# Side-chain recognition between a minibinder and an archaeal DUF1699 protein

The target was a DUF1699 domain-containing protein from Archaea.

Target sequence: METNELDDVVVLRSSQKDVLIEEIHQKLNEKTKKVHFSIRPTINILASILTAAPNVEKITCPPSLYERTPQKIKDALEKIGVKFEALLLTPGRPRSHPNWKIQKVYELGKKGYSAKEISEQLNIPLTTVYYYLKKKG

Starting minibinder sequence: QNNSMNKRIMRTLMRMYRFLRSQIEKMIKRKEEEGDEDYNEEEEDILIRLIEMMMAVIRMMRRVRAQQ

Modelled complex:
């Protein structure tokens, strides 16, 4: 039996609302405790999450989208006991990529490879590669 | 006896949960078919209230399960 500790967080990656709703139905279930999504929070998205994951304890989204979320929605989640918090899931988090991959990004960048080439060689999203190269320099 | 009472309570809570979830799902589907317009204030209040009720029912079911 695989007992690997899946991310505490189920990350929903769709950037389109109707695709995200389908992703919610496919990935969330009664065992889901933490959910992250990356589009503007609306009551429809939150309702879909809560119906698909009735035992969810925490919902997160990027800080800029958290700040734009209507206070009425934030208040409702607080009242029902579901934490709604800002979380920046940057490509640079060690859990998302092993340290050796991050170090390889720095090495290839130093050798003059483009961000696109690095992304393709290491199977790392291009935005993640830009983040690491920007941080260094 | 506690087991029998918990079973009846759970059945009732499950009926309430399924009803509330169904109402929430109908509202969501209707708005998605309408092209993702924001709810008016009354519709939003209704949806929030339904969610609050559904989550309260879920909490009750969780407590009943914890009693075995």
């Amino acid at each position: 039996m695989e007992t690997n500790e899946l991310d505490d967080v189920v990350v929903l990656r769709s950037s389109q609302k109707d695709v995200l709703i389908e992703e919610i139905h496919q990935k969330l279930n009664e065992k889901t405790k933490k959910v992250h999504f990356s589009i503007r929070p609306t009551i429809n998205i939150l309702a879909s999450i809560l119906t698909a994951a009735p035992n969810v304890e925490k919902i997160t989204c990027p800080p800029s989208l958290y700040e734009r979320t209507p206070q009425k929605i934030k208040d409702a989640l607080e009242k029902i006991g579901v934490k709604f918090e800002a979380l920046l899931l940057t490509p640079g988090r060690p859990r998302s990529h092993p340290n050796w991959k991050i170090q390889k990004v720095y090495e290839l960048g130093k050798k003059g490879y483009s961000a696109k080439e690095i992304s393709e060689q290491l199977n790392i999203p291009l935005t993640t590669v830009y983040y690491y190269l920007k941080k260094k320099g | 006896q506690n087991n029998s009472m918990n079973k009846r309570i759970m059945r009732t809570l499950m009926r309430m949960y399924r009803f509330l979830r169904s109402q929430i799902e109908k509202m969501i589907k209707r708005k998605e078919e309408e092209g993702d317009e924001d709810y008016n204030e009354e519709e939003e209040d209704i949806l929030i209230r339904l969610i609050e009720m559904m989550m309260a029912v879920i909490r009750m079911m969780r407590r009943v399960r914890a009693q075995q």

All structures, and every verdict on whether a substitution strengthened, weakened or preserved binding, were computed rather than measured.

## Around target I43 and N44

The binder's Y17N/D45P/L47F variant was predicted to bind far worse than the starting design and was dropped. Originally, D45 had formed a salt bridge with target K72, L47 had rested on target I43, and Y17 had grazed target T51 and P54. The variant could not be placed reliably. Proline removed a charge and may have distorted the second helix, but its effect could not be separated from the others.

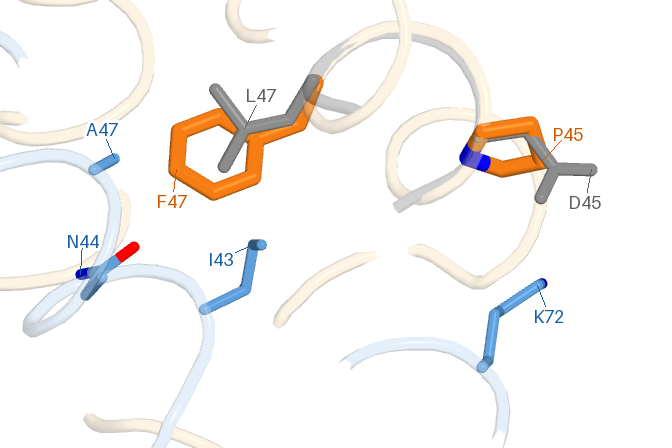
L47F and D45P laid onto the earlier pose, with old side chains gray, new ones orange and target I43, N44, A47 and K72 blue. Only one of the repeated predictions is pictured each time, with dashes for its possible hydrogen bonds; the text goes by what most predictions agree on, which may be fewer bonds.

When assessed, Y39F/E41R underperformed the starting design in predicted binding. In the binder's loop, F39 still lay against target I43 and N44 but lacked the tyrosine's hydrogen bond to N44, and binder I28 also lost N44. Binder position 41 only brushed target K72 with either side chain. The missing hydroxyl or the new positive charge near a lysine could have been responsible.

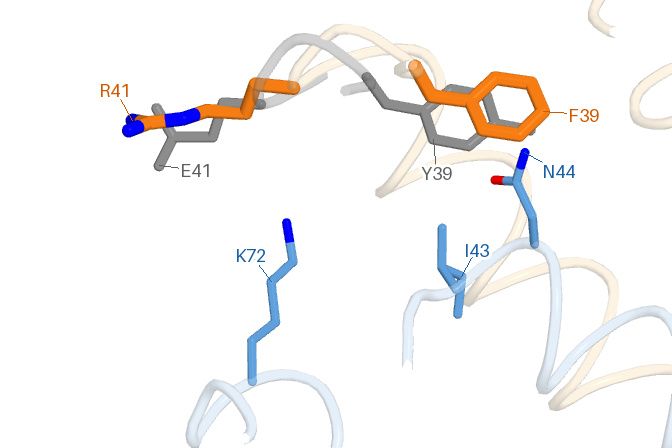
Y39F and E41R beside target I43, N44 and K72.

Against the same reference, M14R/I28V gave better predicted binding and became the best design so far. Neither residue at binder position 14 touched the target steadily. Farther along the first helix, I28 had covered target N44, A47 and S48, whereas the smaller valine met only N44. This reduced contact did not explain the gain.

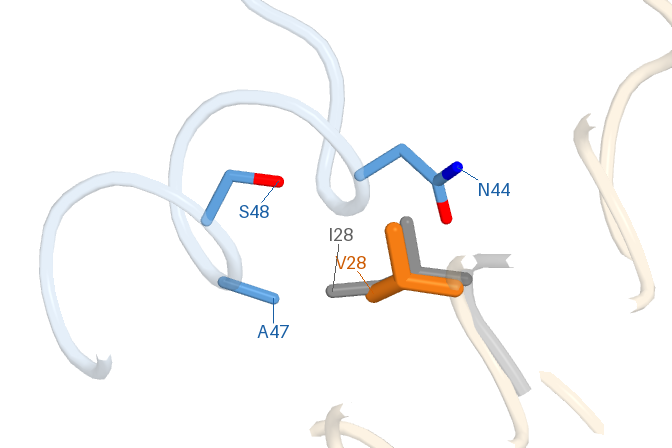
I28V with target N44, A47 and S48.

For this improved binder, L47F/R59K hindered predicted binding and was discarded. Phenylalanine met target I43 and A47 as leucine had, and lysine preserved arginine's hydrogen bond to the backbone of target I80. Binder Y39, however, no longer packed against target N44, so the bulkier ring may have disturbed the nearby loop.

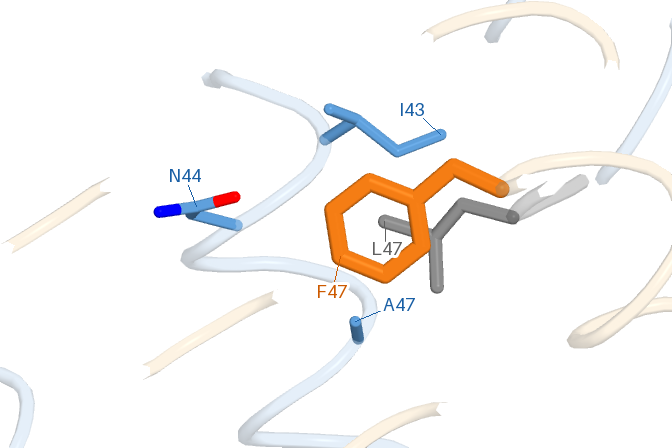
L47F with target I43, N44 and A47.

## Along the two binder helices

D45N/M55I/R59N tended to worsen modelled binding and was not kept. The salt bridge from D45 to target K72 became a hydrogen bond. I55 still touched target I80, but N59, probably too short, lost the bond to that residue's backbone. Elsewhere, binder I51 left target I43, while binder E32 picked up target K17 and N44. Looser anchoring of the second helix was a plausible cause.

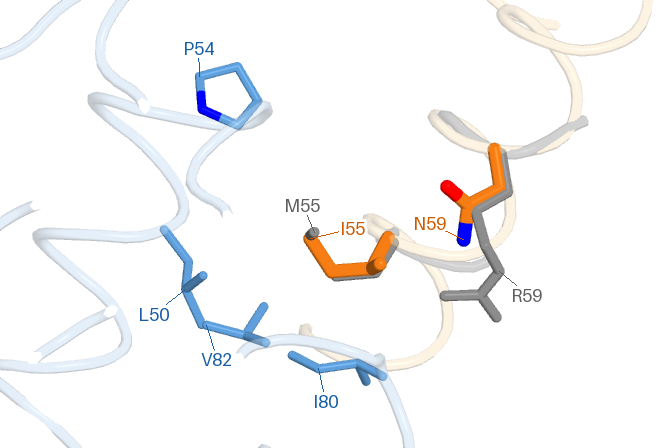
M55I and R59N near target L50, P54, I80 and V82.

The I24Y/E32F/D36W variant was rejected, with far worse predicted binding. I24 had lain on target T51 and E32 on target I21, while D36 had skimmed target K17. Now the binder shifted: Y24 met target A47 and T127, F32 met target Y130, L133 and K134, and W36 met target Y131 and K134. Contacts with target N44 and L50 were lost, suggesting that the large aromatics found another surface at the expense of the original fit.

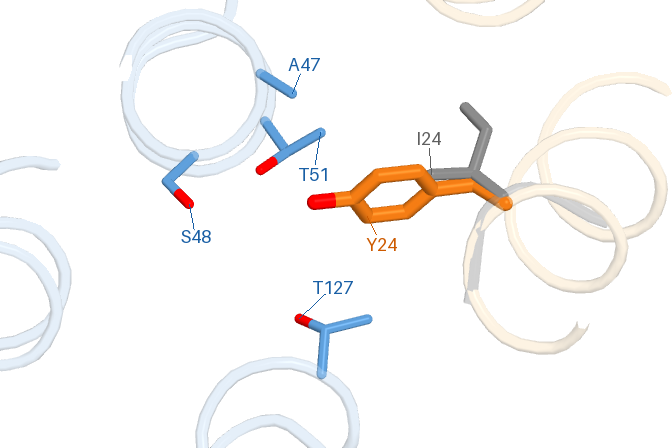
I24Y, with the old binder laid onto the new pose, near target A47, S48, T51 and T127.

On assessment, V28P/E44D/I48Y fell far below the best design so far in predicted binding. No trustworthy arrangement emerged. Previously, V28 had touched target N44, E44 had paired with target K72, and I48 had sat against target I43 and K72. Proline could have bent the first helix, aspartate shortened the acid's reach, and tyrosine may have crowded a site suited to isoleucine.

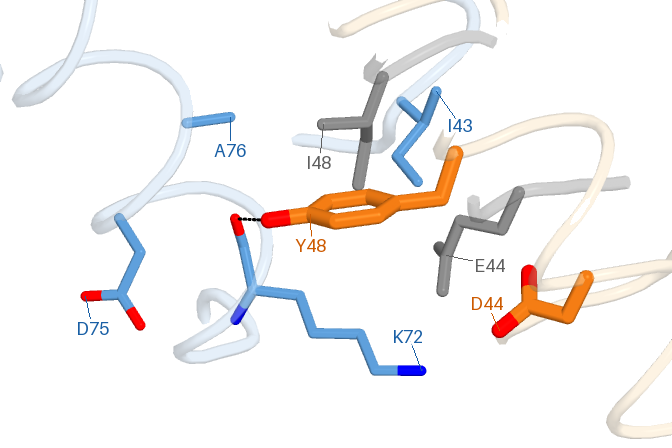
I48Y and E44D with target I43, K72, D75 and A76.

Compared with the best design so far, V28M/I58V was computed to be equivalent and was not adopted. Methionine reached target A47 in place of N44, and valine kept isoleucine's contact with target P54. Binder E44 gained target I43 as binder E32 lost target I21. Both substituted sites appeared to accept modest changes in aliphatic size.

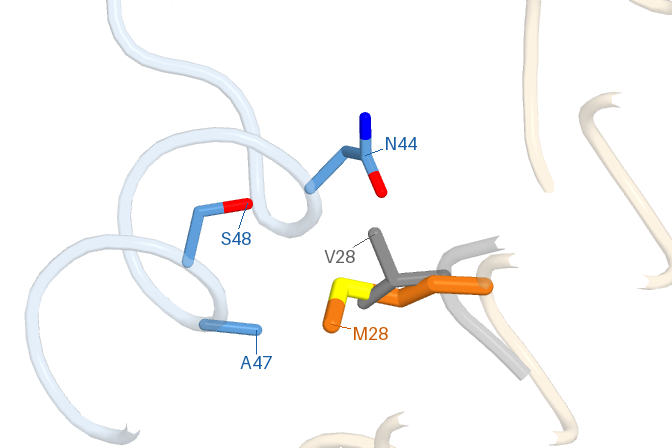
V28M with target N44, A47 and S48.

## Target T51, P54 and the surrounding charges

In this binder, Y17F/E25R/I58V helped predicted binding, and all three substitutions were carried forward. Y17 had only grazed target T51 and P54, but F17 settled onto P54, which V58 also continued to touch. R25 packed against target T51, where glutamate had made only glancing contact. Aromatic rings pair well with proline, and arginine's long stem can cover a threonine methyl group, so either might have contributed. The gain came despite binder E32 approaching the like-charged target D18.

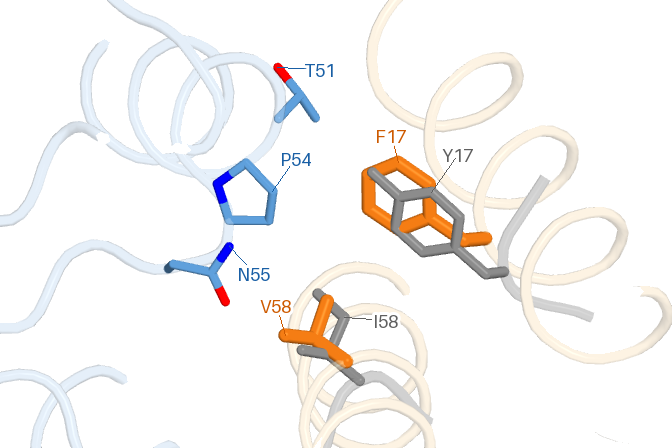
I58V and Y17F with target T51, P54 and N55.

N2P/D36E/R63A tended to leave modelled binding alone, and the best design so far stood. Binder positions 2 and 63 had no lasting target contact before or after, and the longer E36 merely brushed target K17. Proline was probably tolerated because the first turn of a helix does not need its backbone amide as a hydrogen-bond donor.

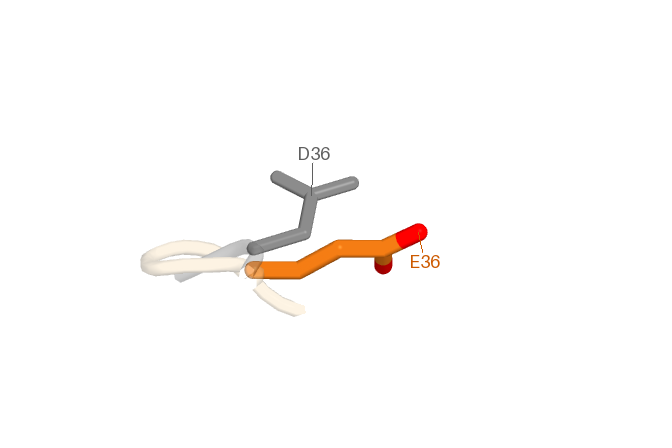
D36E, with no target residue close enough to be drawn.

The I24K/K31R/E52K variant was predicted to bind far worse and was dropped. It had no dependable pose, leaving only the old contacts as evidence. I24 had rested on target T51, K31 had skimmed target N44, and E52 had lain against target K79 and I80, forming a salt bridge with K79. Lysine at 24 would put a charge into a nonpolar contact, and lysine at 52 would turn attraction into repulsion.

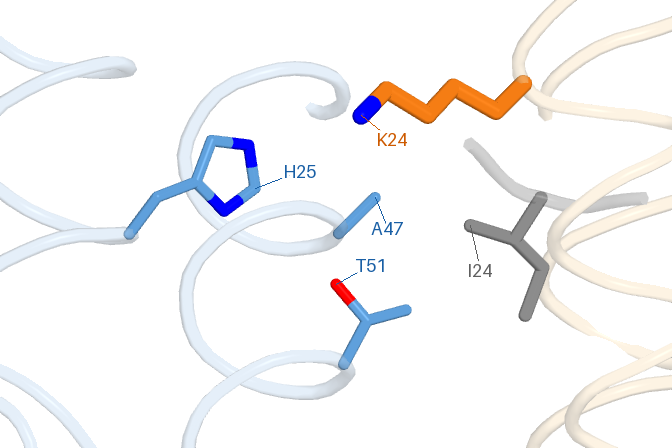
I24K laid onto the earlier pose, near target H25, A47 and T51.

Once evaluated, R25M/E44P/R59K trailed the best design so far in predicted binding. M25 retained the contact with target T51, and K59 kept the backbone hydrogen bond to target I80 while adding packing there. P44 exchanged the salt bridge with target K72 for contact with target I43, and binder L47 gained target A47. The extra packing may not have repaid the lost charge pair or any strain from proline.

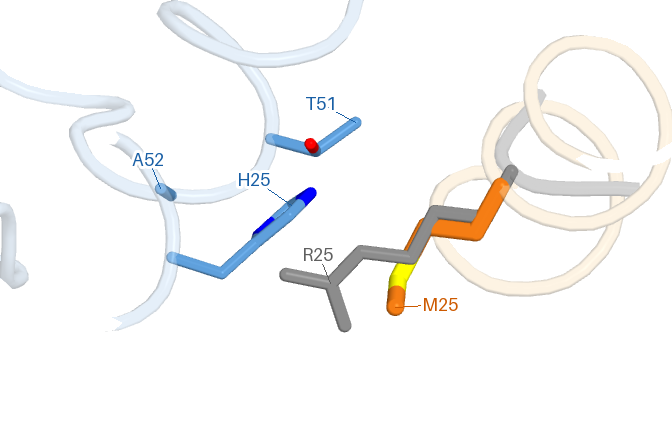
R25M with target H25, T51 and A52.

Set against the same reference, V28W/E44R came out far worse in the prediction. Tryptophan spread beyond target N44 to I21 and S48, but the binder's R25, E32 and I48 lost target T51, I21 and I43, respectively. R44 hardly reached target K72, the glutamate's former salt-bridge partner. The indole may have wedged the surfaces apart while the reversed charge repelled the lysine.

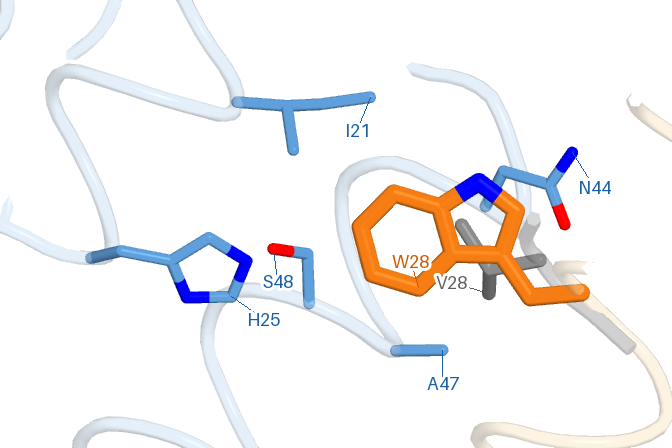
V28W with target I21, H25, N44, A47 and S48.

For this binder, E37K/M54Q/R59K was predicted to be binding-neutral and was not retained. M54 had packed against target L50 and T51. Glutamine kept T51 and hydrogen-bonded to the L50 backbone, which perhaps compensated for its polarity. Binder position 37 stayed out of contact, and binder E32 moved away from target D18. K59 again bonded to the target I80 backbone, and its tolerance here hinted that its companion substitutions had caused the earlier losses.

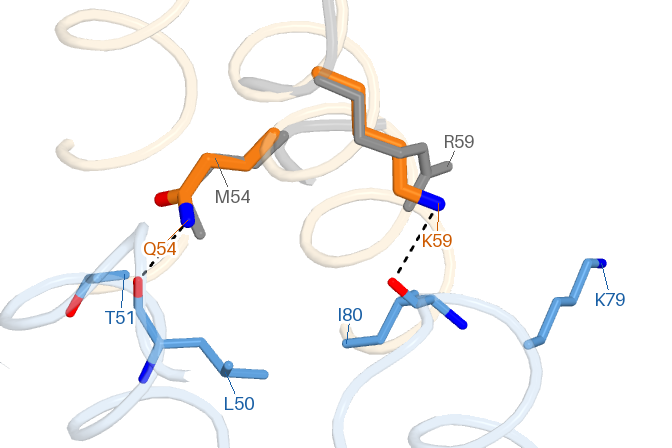
M54Q and R59K with target L50, T51, K79 and I80.

F17Q/R25A/M54R sharply worsened modelled binding and was set aside. Q17 lost target P54, A25 lost target T51, and binder I24 and E32 also came away from their packing partners. R54 touched target T51 and bonded to the L50 backbone, much as glutamine had. Lost packing along the first helix therefore seemed the likelier cause, although arginine's size and charge could have added a cost.

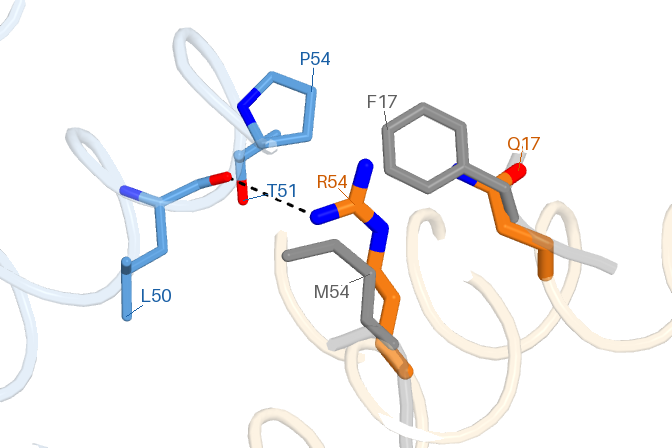
M54R and F17Q with target L50, T51 and P54.

## The rim of the interface

The N3S/Q23R/V58I variant brought no predicted gain or loss and was not carried forward. Binder positions 3 and 23 remained without steady contacts, and the restored isoleucine lay on target P54 just as valine had. This suggested that the earlier improvement owed more to Y17F or E25R than to I58V.

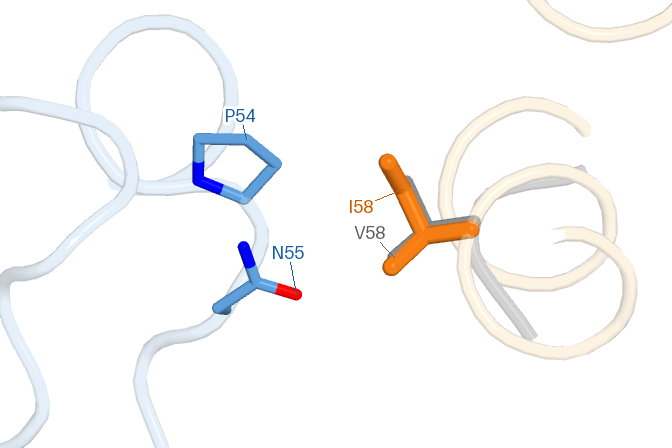
V58I beside target P54 and N55.

When assessed, S22G/D45N was predicted to perform like the best design so far, which stayed in place. Binder position 22 did not engage the target, and N45 replaced the salt bridge to target K72 with a hydrogen bond. A neutral partner apparently sufficed, perhaps because binder E44 still supplied a negative charge. By inference, M55I or R59N had mattered more in the earlier variant containing D45N.

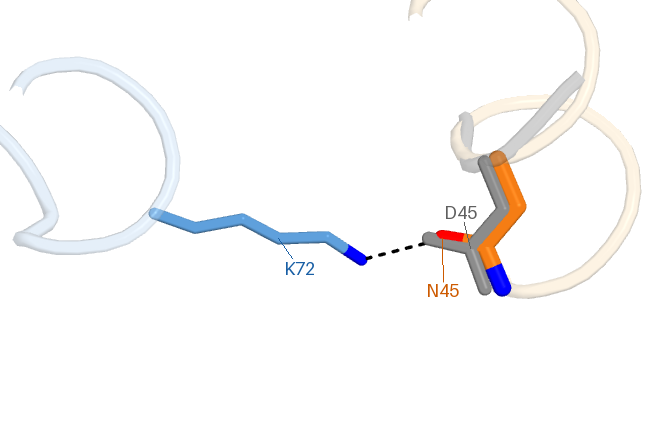
D45N beside target K72.

Relative to the best design so far, R21Q/K31I/E33A gave equivalent computed binding and was not adopted. Q21 kept arginine's packing on target T51 and added a hydrogen bond to its backbone. I31 sat more firmly on target N44 than lysine had, while binder position 33 remained uninvolved. The added contacts brought no evident advantage.

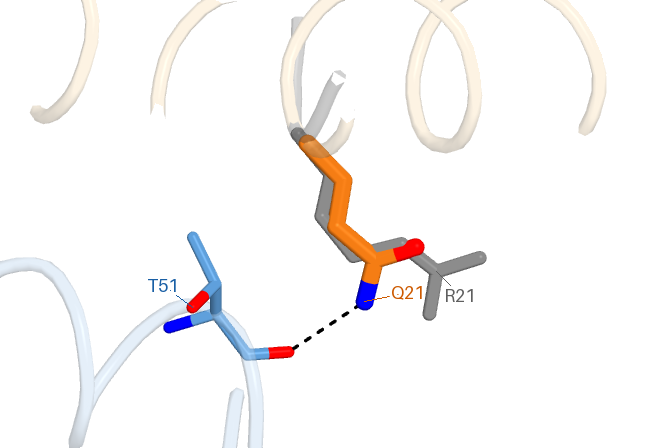
R21Q beside target T51.

In this binder, E34Q/R62Q was neutral for predicted binding and was left out. Binder position 34 had no steady partner in either form, and Q62 hydrogen-bonded to target N55 as arginine had, so that bond seemed not to need a charge. Binder E32 no longer sat close to target D18, without apparent benefit.

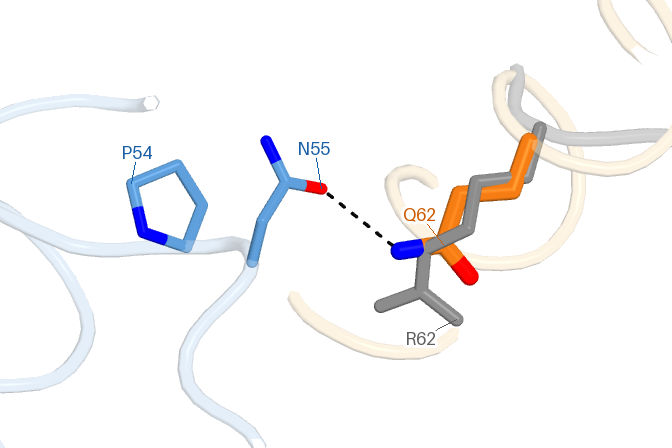
R62Q with target P54 and N55.

## The interface as a whole

The best design overall carried M14R/Y17F/E25R/I28V/I58V. It was predicted to bind better than the starting design, and its interface was modelled with confidence.

Final sequence: QNNSMNKRIMRTLRRMFRFLRSQIRKMVKRKEEEGDEDYNEEEEDILIRLIEMMMAVVRMMRRVRAQQ

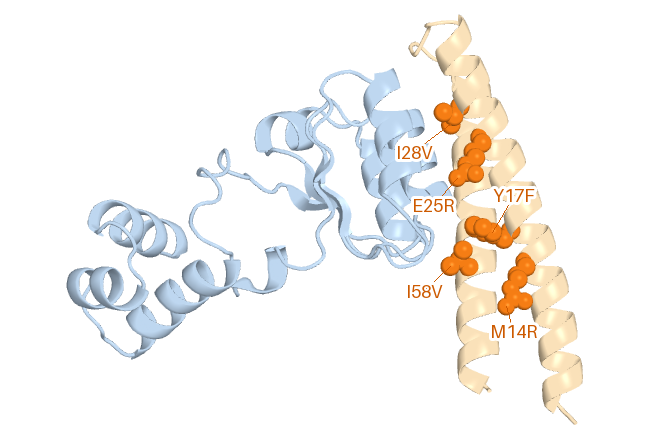
The final complex, with the target pale blue, the binder pale orange and side chains that differ from the start shown as orange spheres.

The predictions favored a two-helix binder with a largely nonpolar contact face. On the second helix, L47, I48 and I51 covered target I43, M54 and M55 lay over the patch formed by target L50, T51 and I80, and either valine or isoleucine at 58 met target P54. On the first helix, the preferred combination placed phenylalanine at 17 against target P54, isoleucine at 24 and long side chains at 21 and 25 against target T51, and a modest aliphatic residue at 28 near target N44.

Around that face, the predictions favored acids at binder positions 44 and 52, opposite target K72 and K79, and a long donor such as arginine or lysine at 59 for the target I80 backbone. Neutral amides that formed hydrogen bonds were tolerated at binder positions 21, 45, 54 and 62.

Because substitutions came in groups, the features to avoid remained inferences. Poorer predicted binding accompanied prolines at binder positions 28, 44 and 45, positive charges at 24, 44 and 52, and bulky aromatics at 24, 28, 47 and 48. It also accompanied removal of the hydroxyl at 39 and loss of the packing supplied by positions 17 and 25.